# Mutations in a minibinder against a type 11 methyltransferase

The target is methyltransferase type 11 from Bacteroidota.

Target sequence, possibly a single domain: MKTVKIFKTNVRNYKDVANIVTSLLIIYPSYKINFDLADGDNILRIEANQCEIDTDQIMQYMVSIGYSCEGIE

Starting binder: NLSPGEQERQLRQFQKIRKKFRKKFKKATTFEQKLKLGLEAVEEFSKVSKDKKLLKNVIKALLVETISNKKESQAIFKAAAAKIDQ

Structure prediction before any mutation:
């Protein structure tokens, strides 16, 4: 069963996207991670297969590397 | 900018270094030992990329995974970030 979580962020450019995705995959190698920067919403989408997504830990990590991150649905 | 294939190779290189240091951090018991390992990890990650922001993100990820004491993790990250900025 897939679980999907969506976050609003202030990540604004694709260089930062690449760096963030790389670092998140170090912590969560099994997650599927995508950003959508269209329309100015700067959306982070995380998909996990047959495991939970620790939403609070992801938000805390994003803040620790200098970005805002708020869970939405 | 790296192509998708170059990004995948870079990720594999970072994961190899991460696996090595995860094992070393398990054996470390003192702050001084953990600080030394964090700075050594910076040196090794720096061989994979010269992108300072990426290196800071990568070292932060390793420290979050390996050091449960948040005050220690933050102190070591500060030292690691300073070394990256040199």
């Amino acid at each position: 069963m897939k679980t999907v979580k969506i976050f609003k962020t202030n990540v604004r450019n694709y260089k930062d996207v690449a760096n963030i995705v790389t670092s998140l995959l170090i912590i969560y190698p099994s997650y599927k991670i995508n950003f959508d920067l269209a329309d100015g919403d700067n959306i982070l989408r995380i998909e996990a297969n047959q495991c939970e997504i620790d939403t609070d830990q992801i938000m805390q990590y994003m803040v620790s590397i200098g970005y805002s991150c708020e869970g939405i649905e | 900018n790296l192509s998708p294939g170059e990004q995948e190779r870079q990720l594999r290189q970072f994961q190899k270094i991460r696996k090595k240091f995860r094992k070393k951090f398990k054996k470390a018991t003192t702050f001084e030992q953990k600080l030394k390992l964090g700075l050594e990890a910076v040196e090794e990650f720096s061989k994979v990329s010269k992108d300072k922001k990426l290196l800071k993100n990568v070292i932060k990820a390793l420290l979050v995974e390996t050091i449960s004491n948040k005050k220690e993790s933050q102190a070591i990250f500060k030292a690691a970030a300073a070394k990256i900025d040199q």

All structures and changes in binding described here are computational predictions rather than measurements.

1. When Val58→Asn/Ala61→Arg is introduced into the starting binder, our first parent sequence, predicted binding declines. In the parent's helix 3, Val58 rests on target Ile26, and Ala61 on target Ile27 and Tyr61. The variant cannot be placed reliably, so we can only infer that a polar amide, a long charged side chain or both suit this greasy surface poorly.

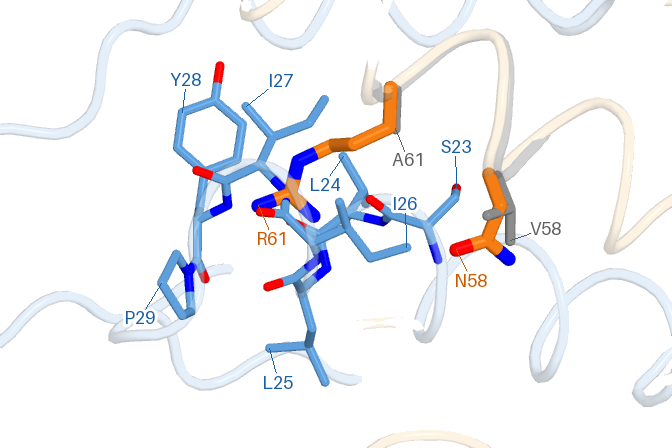
Val58→Asn/Ala61→Arg laid onto the parent's pose, with old side chains gray, new ones orange and target residues, including Ile26, Ile27 and Tyr28, blue. Throughout, dashed lines are the polar contacts of just the one model drawn; the text follows the consensus of the predictions, so the two can differ.

2. The binder is changed by Glu65→Lys, and a large gain in predicted binding follows. The helix 3 glutamate has no steady partner, whereas the lysine lies against target Ile27 and hydrogen-bonds to target Gln57. The benefit probably comes from shedding a negative charge, from having a side chain that can both pack and donate a hydrogen bond, or from both. This becomes the parent sequence.

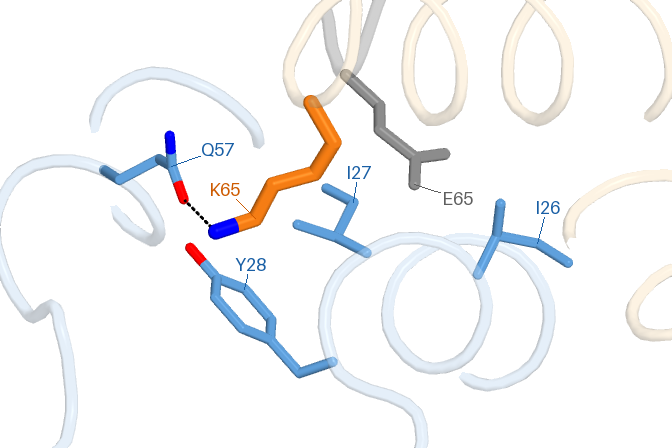
Glu65→Lys with target Ile26, Ile27, Tyr28 and Gln57.

3. Phe14→Val/Leu62→Val is expected to weaken binding. Binder Phe14, in helix 1, packs against target Thr22, while Leu62 only grazes target Ile26. Both valines reach Ile26, and Val14 keeps Thr22, although binder Gln15 loses its own packing on Ile26. The contacts do not clearly explain the decline, which may reflect lost hydrophobic bulk at either position. The parent stays.

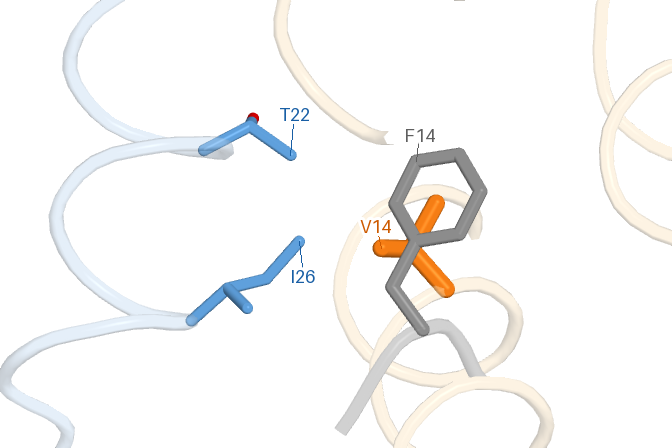
Phe14→Val with target Thr22 and Ile26.

4. Next to the parent sequence, the Phe14→Asp design is predicted to bind far worse. The ring that lies on target Thr22 gives way to a short carboxylate, and no dependable pose emerges. Taking a charge out of water beside target Thr22 and Ile26 is likely to be costly, on top of losing the ring.

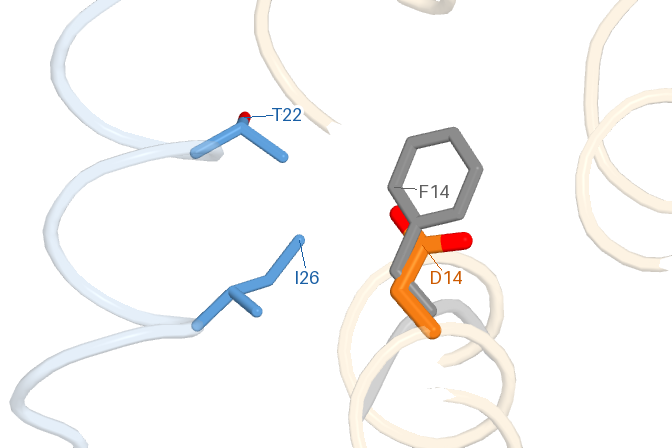
Phe14→Asp with target Thr22 and Ile26.

5. For the Lys53→Val/Lys60→Thr design, computed binding strength stays about the same. Binder Lys53 makes a salt bridge to target Asp16 and a hydrogen bond to target Tyr67; valine gives up both and merely brushes target Asn19. At binder position 60, threonine keeps target Tyr61 and trades Ser64 for Ile65. Either the lysines contribute little, or new packing elsewhere on target Ile26 and Ile27 compensates. Neither mutation is kept.

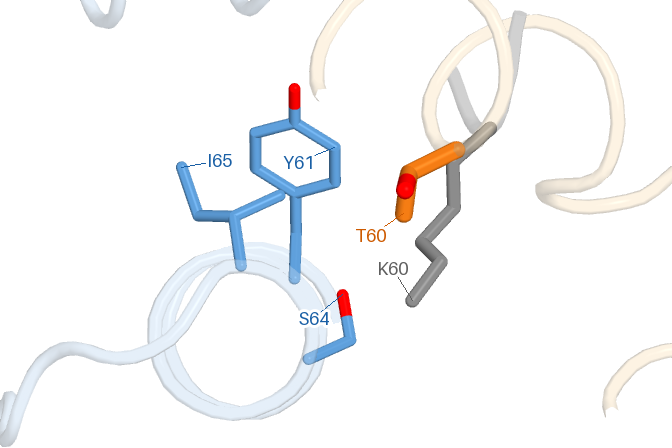
Lys60→Thr with target Tyr61, Ser64 and Ile65.

6. When Leu54→Asn is introduced into the parent sequence, modelled binding falls sharply. This helix 3 leucine spans target Asn19 and Thr22. Asparagine holds only Asn19, and binder Asp51 loses its hydrogen bond to that residue. Since the two side chains are similar in size, the site seems to need leucine's nonpolar surface.

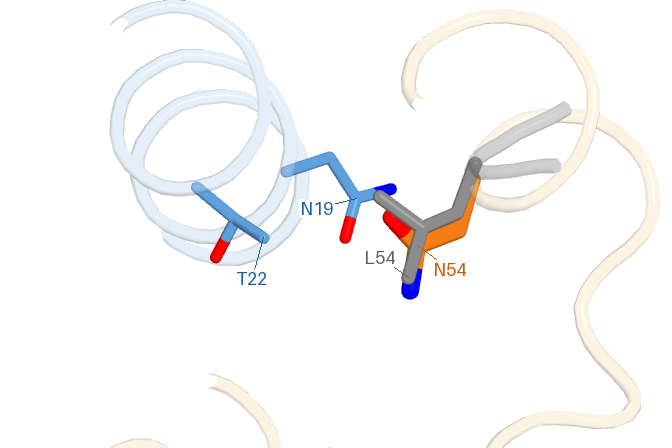
Leu54→Asn with target Asn19 and Thr22.

7. The binder is changed by Leu54→Ala, and the predicted result is again a large loss of binding. Alanine hardly reaches target Asn19 and misses Thr22, and the hydrogen bond from binder Asp51 disappears once more. A polar and a small replacement now fail alike, suggesting that both hydrophobicity and reach matter. Leu54 stays.

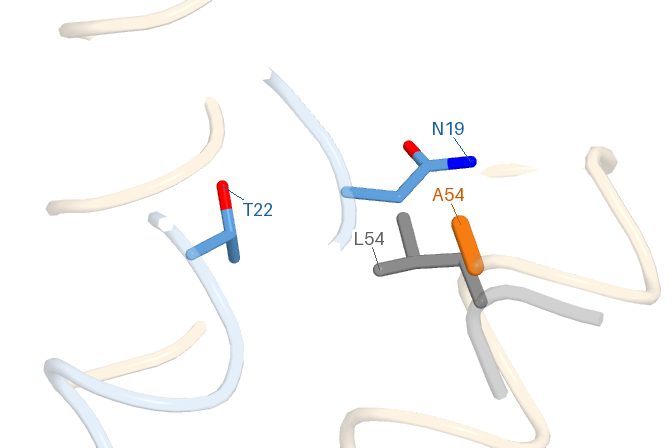
Leu54→Ala with target Asn19 and Thr22.

8. Lys60→Gln/Ala61→Leu is expected to improve binding. Where the alanine touches target Ile26, Ile27 and Tyr61, the leucine settles among Leu24, Ile27, Tyr28 and Tyr61. The glutamine keeps the lysine's packing on target Tyr61 and Ser64, adds Ile65 and still hydrogen-bonds to Ser64. Binder Arg18 also gains a hydrogen bond to the backbone of target Ile27. Fuller occupation of a hydrophobic pocket is a plausible reason, though the two mutations cannot be credited separately. Both enter the parent sequence.

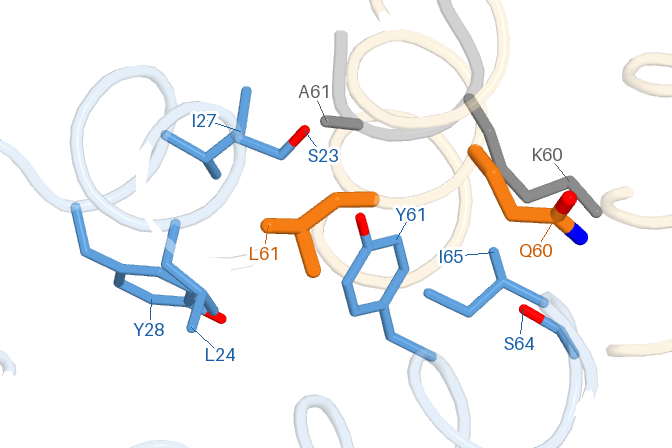
Lys60→Gln/Ala61→Leu with target Leu24, Ile27, Tyr28, Tyr61, Ser64 and Ile65.

9. Next to this parent, the Lys65→Tyr design is predicted to bind about equally well. Binder Lys65 now lies along target Ile27 and Tyr28 and forms a salt bridge with target Asp54. Tyrosine forfeits the bridge but keeps the packing, extends it to target Gln57 and Tyr61, and hydrogen-bonds to Tyr28. The exchange appears to balance, so a positive charge is probably not essential here. Lysine is retained.

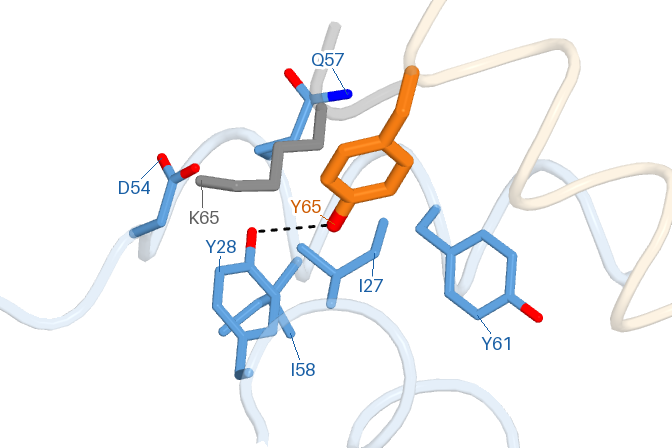
Lys65→Tyr with target Ile27, Tyr28, Asp54, Gln57 and Tyr61.

10. For the Phe14→Ile design, predicted binding strength drops steeply. In this parent the ring sits on target Ile26, and with isoleucine the complex has no trustworthy pose. Taken with the valine and aspartate designs, this suggests that hydrophobicity alone is not enough and that the ring's size or flat shape matters.

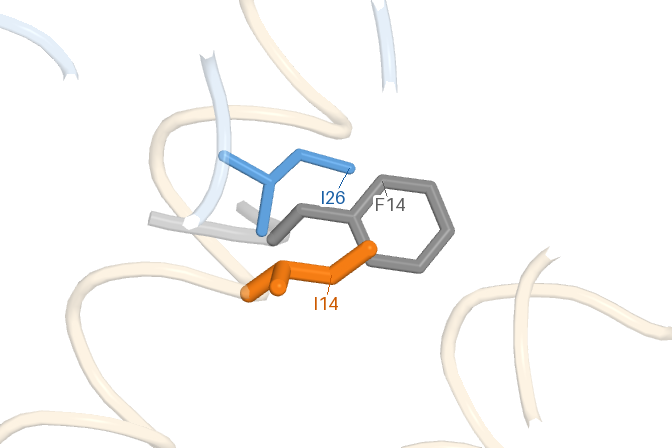
Phe14→Ile with target Ile26.

11. When Val64→Leu is introduced, computed binding weakens. Binder Val64, in helix 3, sits against target Gln57 and Gln60. Leucine exchanges Gln57 for target Tyr61, and binder Lys70 in helix 4 loses contact with target Gln60. The longer side chain may disturb a close fit, and valine remains.

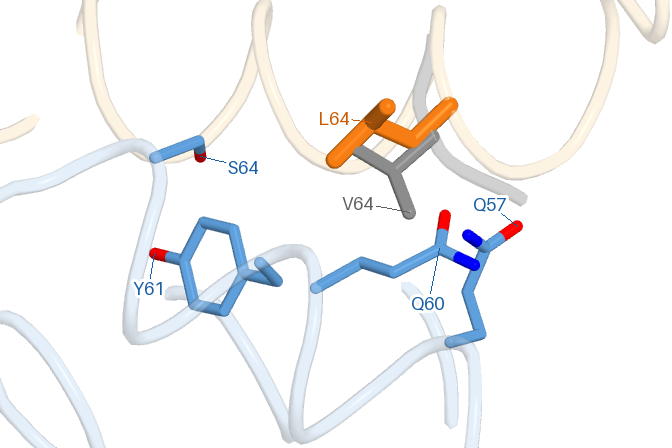
Val64→Leu with target Gln57, Gln60, Tyr61 and Ser64.

12. The binder is changed by Gln60→Ile/Leu61→Val, and predicted binding suffers badly. Isoleucine preserves the glutamine's packing but cannot make its hydrogen bond to target Ser64. Valine keeps target Ile27 and Tyr61 but contacts Ser23 and Ile26 in place of Leu24 and Tyr28, and binder Arg18 comes away from Ile27. The missing hydrogen bond and a less well filled pocket could each contribute.

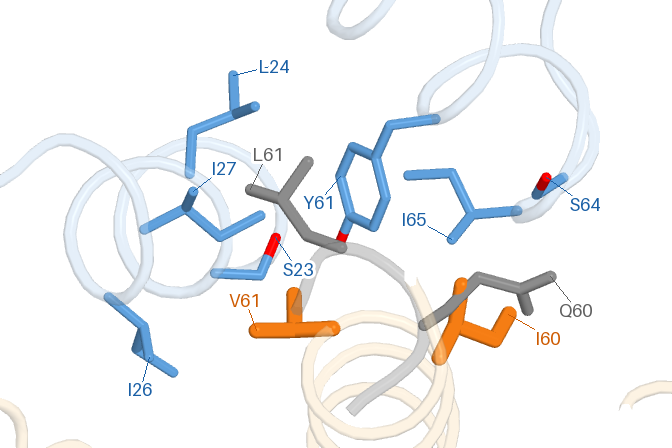
Gln60→Ile/Leu61→Val with target Ser23, Leu24, Ile26, Ile27, Tyr61 and Ser64.

13. Val58→Tyr is expected to weaken binding greatly. The parent's valine fits against target Ser23 and Ile26, and the variant yields no convincing pose. There is probably too little room between the binder and target helices for a phenol ring.

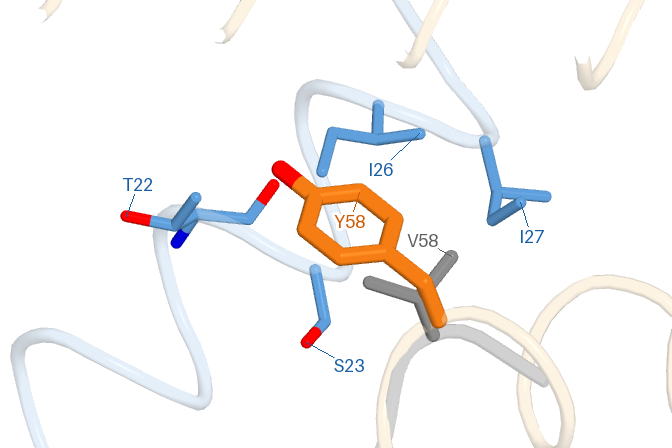
Val58→Tyr laid onto the parent's pose, with target Thr22, Ser23, Ile26 and Ile27.

14. Compared with the parent sequence, the Asn57→Ile design binds far worse in the prediction. Binder Asn57, in helix 3, hydrogen-bonds to target Tyr61 through its backbone, and the variant cannot be positioned with confidence. Isoleucine could in principle make the same backbone bond, so that contact does not explain the loss.

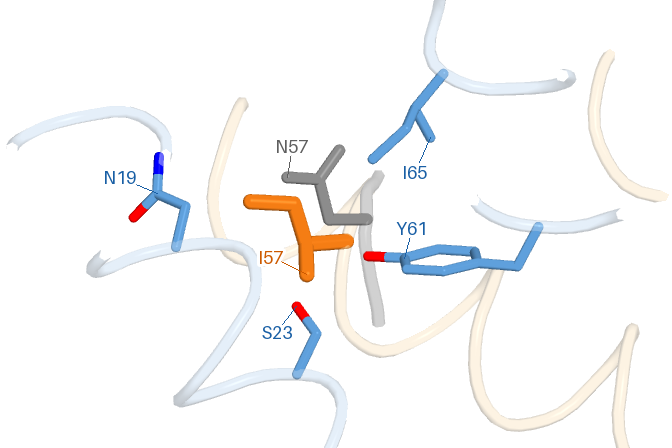
Asn57→Ile laid onto the parent's pose, with target Asn19, Ser23, Tyr61 and Ile65.

15. For the Leu11→Trp/Gln60→Ser design, modelled binding strength shrinks drastically. In helix 1, Leu11 covers target Leu25 and Ile26; tryptophan instead covers Ile26 and Pro29 and hydrogen-bonds to the Leu25 backbone. Meanwhile binder Gln15 and Arg18 lose their bonds to the backbones of target Leu25 and Ile27, with Arg18 switching to Ile26. The serine still bonds to target Ser64 but packs only against Tyr61. A rearranged helix 1 network, thinner packing at binder position 60 or both may be responsible.

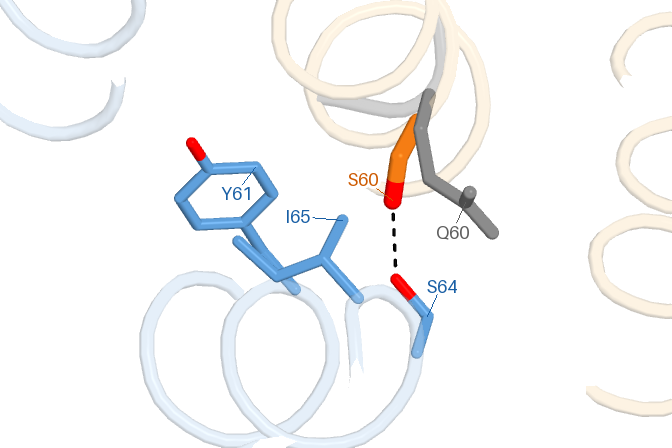
Gln60→Ser with target Tyr61, Ser64 and Ile65.

16. When Val64→Phe is introduced, predicted binding declines severely. The ring touches target Gln60 but loses the valine's contact with target Gln57, and binder Lys70 again parts from the target. Binder Gln60 also loses target Tyr61. Leucine hurts and phenylalanine hurts more, which points to a size limit.

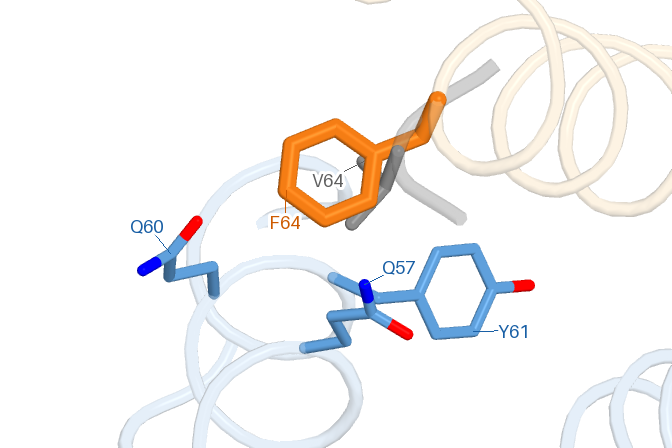
Val64→Phe with target Gln57, Gln60 and Tyr61.

17. The binder is changed by Gln60→Met/Leu61→Asp, and computed binding is heavily impaired. There is no reliable pose to inspect. Aspartate would bring a charge into the pocket lined by target Leu24, Ile27, Tyr28 and Tyr61, and methionine would give up the glutamine's hydrogen bond to target Ser64. Either could be damaging, and the parent stands.

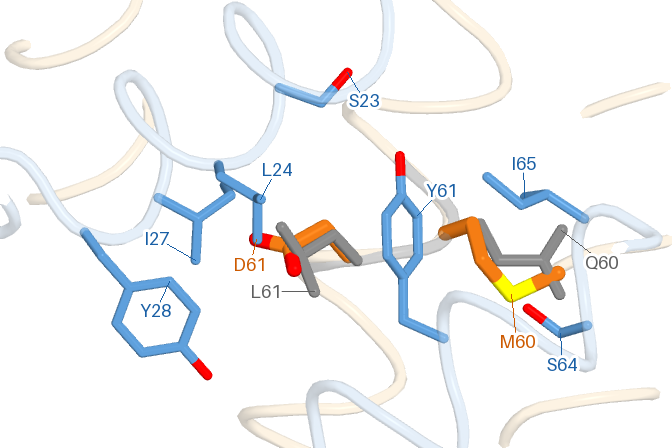
Gln60→Met/Leu61→Asp laid onto the parent's pose, with target Leu24, Ile27, Tyr28, Tyr61 and Ser64.

18. Arg22→Ile is expected to strengthen binding. Neither side chain at this helix 1 position makes steady contact with the target. The one gain is that binder Arg18, a turn away, now leans on target Pro29. The effect is presumably indirect, perhaps through the positioning of Arg18 or its helix, but the contacts do not settle it. The mutation joins the parent sequence.

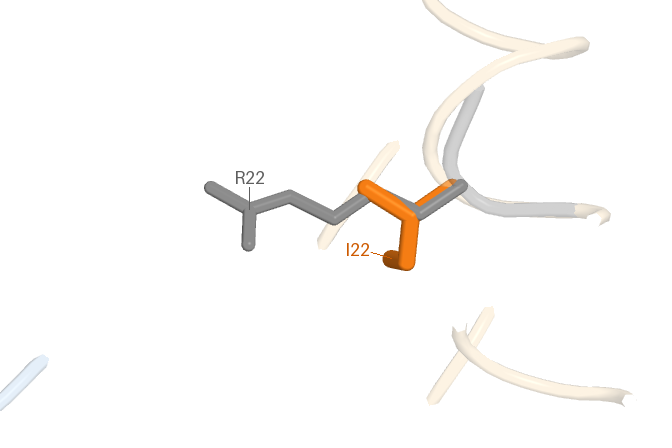
Arg22→Ile, with no target residue near enough to be drawn.

19. Next to this parent, the Leu11→Val/Asn57→Trp design is predicted to bind far worse. Valine keeps the leucine's contacts with target Leu25 and Ile26 and adds Thr22. Where the asparagine only skims the surface, tryptophan presses on target Asn19, Ile20, Ile65 and Tyr67. The pose shifts, however, and binder Arg18 loses target Ile27 and Pro29. The new contacts seem to come at the expense of the existing fit, though neither mutation can be blamed alone. Both are discarded.

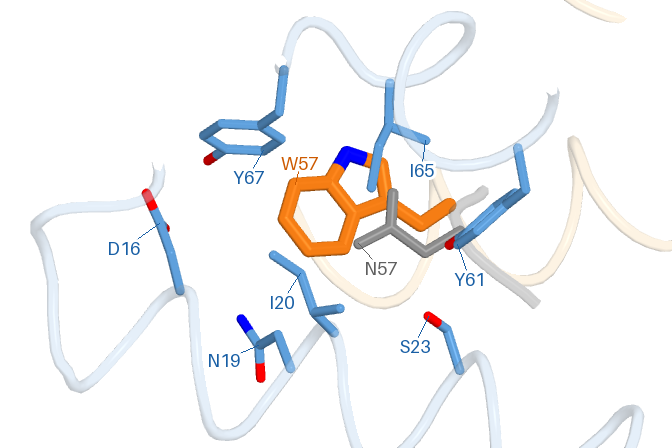
Asn57→Trp with target Asn19, Ile20, Tyr61, Ile65 and Tyr67.

The best overall is design 18, which carries Arg22→Ile/Lys60→Gln/Ala61→Leu/Glu65→Lys. It is predicted to bind far better than the start, and its interface is modelled with confidence.

Final binder: NLSPGEQERQLRQFQKIRKKFIKKFKKATTFEQKLKLGLEAVEEFSKVSKDKKLLKNVIQLLLVKTISNKKESQAIFKAAAAKIDQ

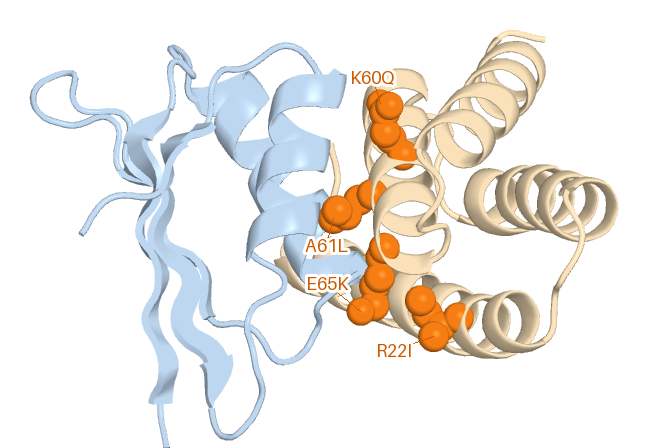
The final complex, with the target pale blue, the binder pale orange and side chains that differ from the start as orange spheres.

The predictions favor a binder that closes two helices around target Ile26 and Ile27. From helix 1, Leu11 and an aromatic Phe14 cover Ile26, while Gln15 and Arg18 hydrogen-bond to the target backbone at Leu25 and Ile27. Isoleucine is preferred to arginine at binder position 22, although it lies outside the contact surface.

From helix 3, they favor nonpolar side chains matched to the available space: Leu54 on target Thr22, a compact Val58 on target Ser23 and Ile26, Leu61 among target Leu24, Ile27, Tyr28 and Tyr61, and a small Val64 against target Gln57 and Gln60. Leu61 is favored together with binder Gln60, which both packs and hydrogen-bonds at target Ser64. Binder position 65 suits a long side chain with a polar tip, such as lysine or tyrosine, whereas the salt bridge from binder Lys53 appears replaceable.

The predictions argue against acidic residues at binder positions 14 and 65, and probably 61, against giving up the ring at 14, and against a small or polar residue at 54. Extra bulk at 58 or 64 is also disfavored, and position 57 is best left as asparagine.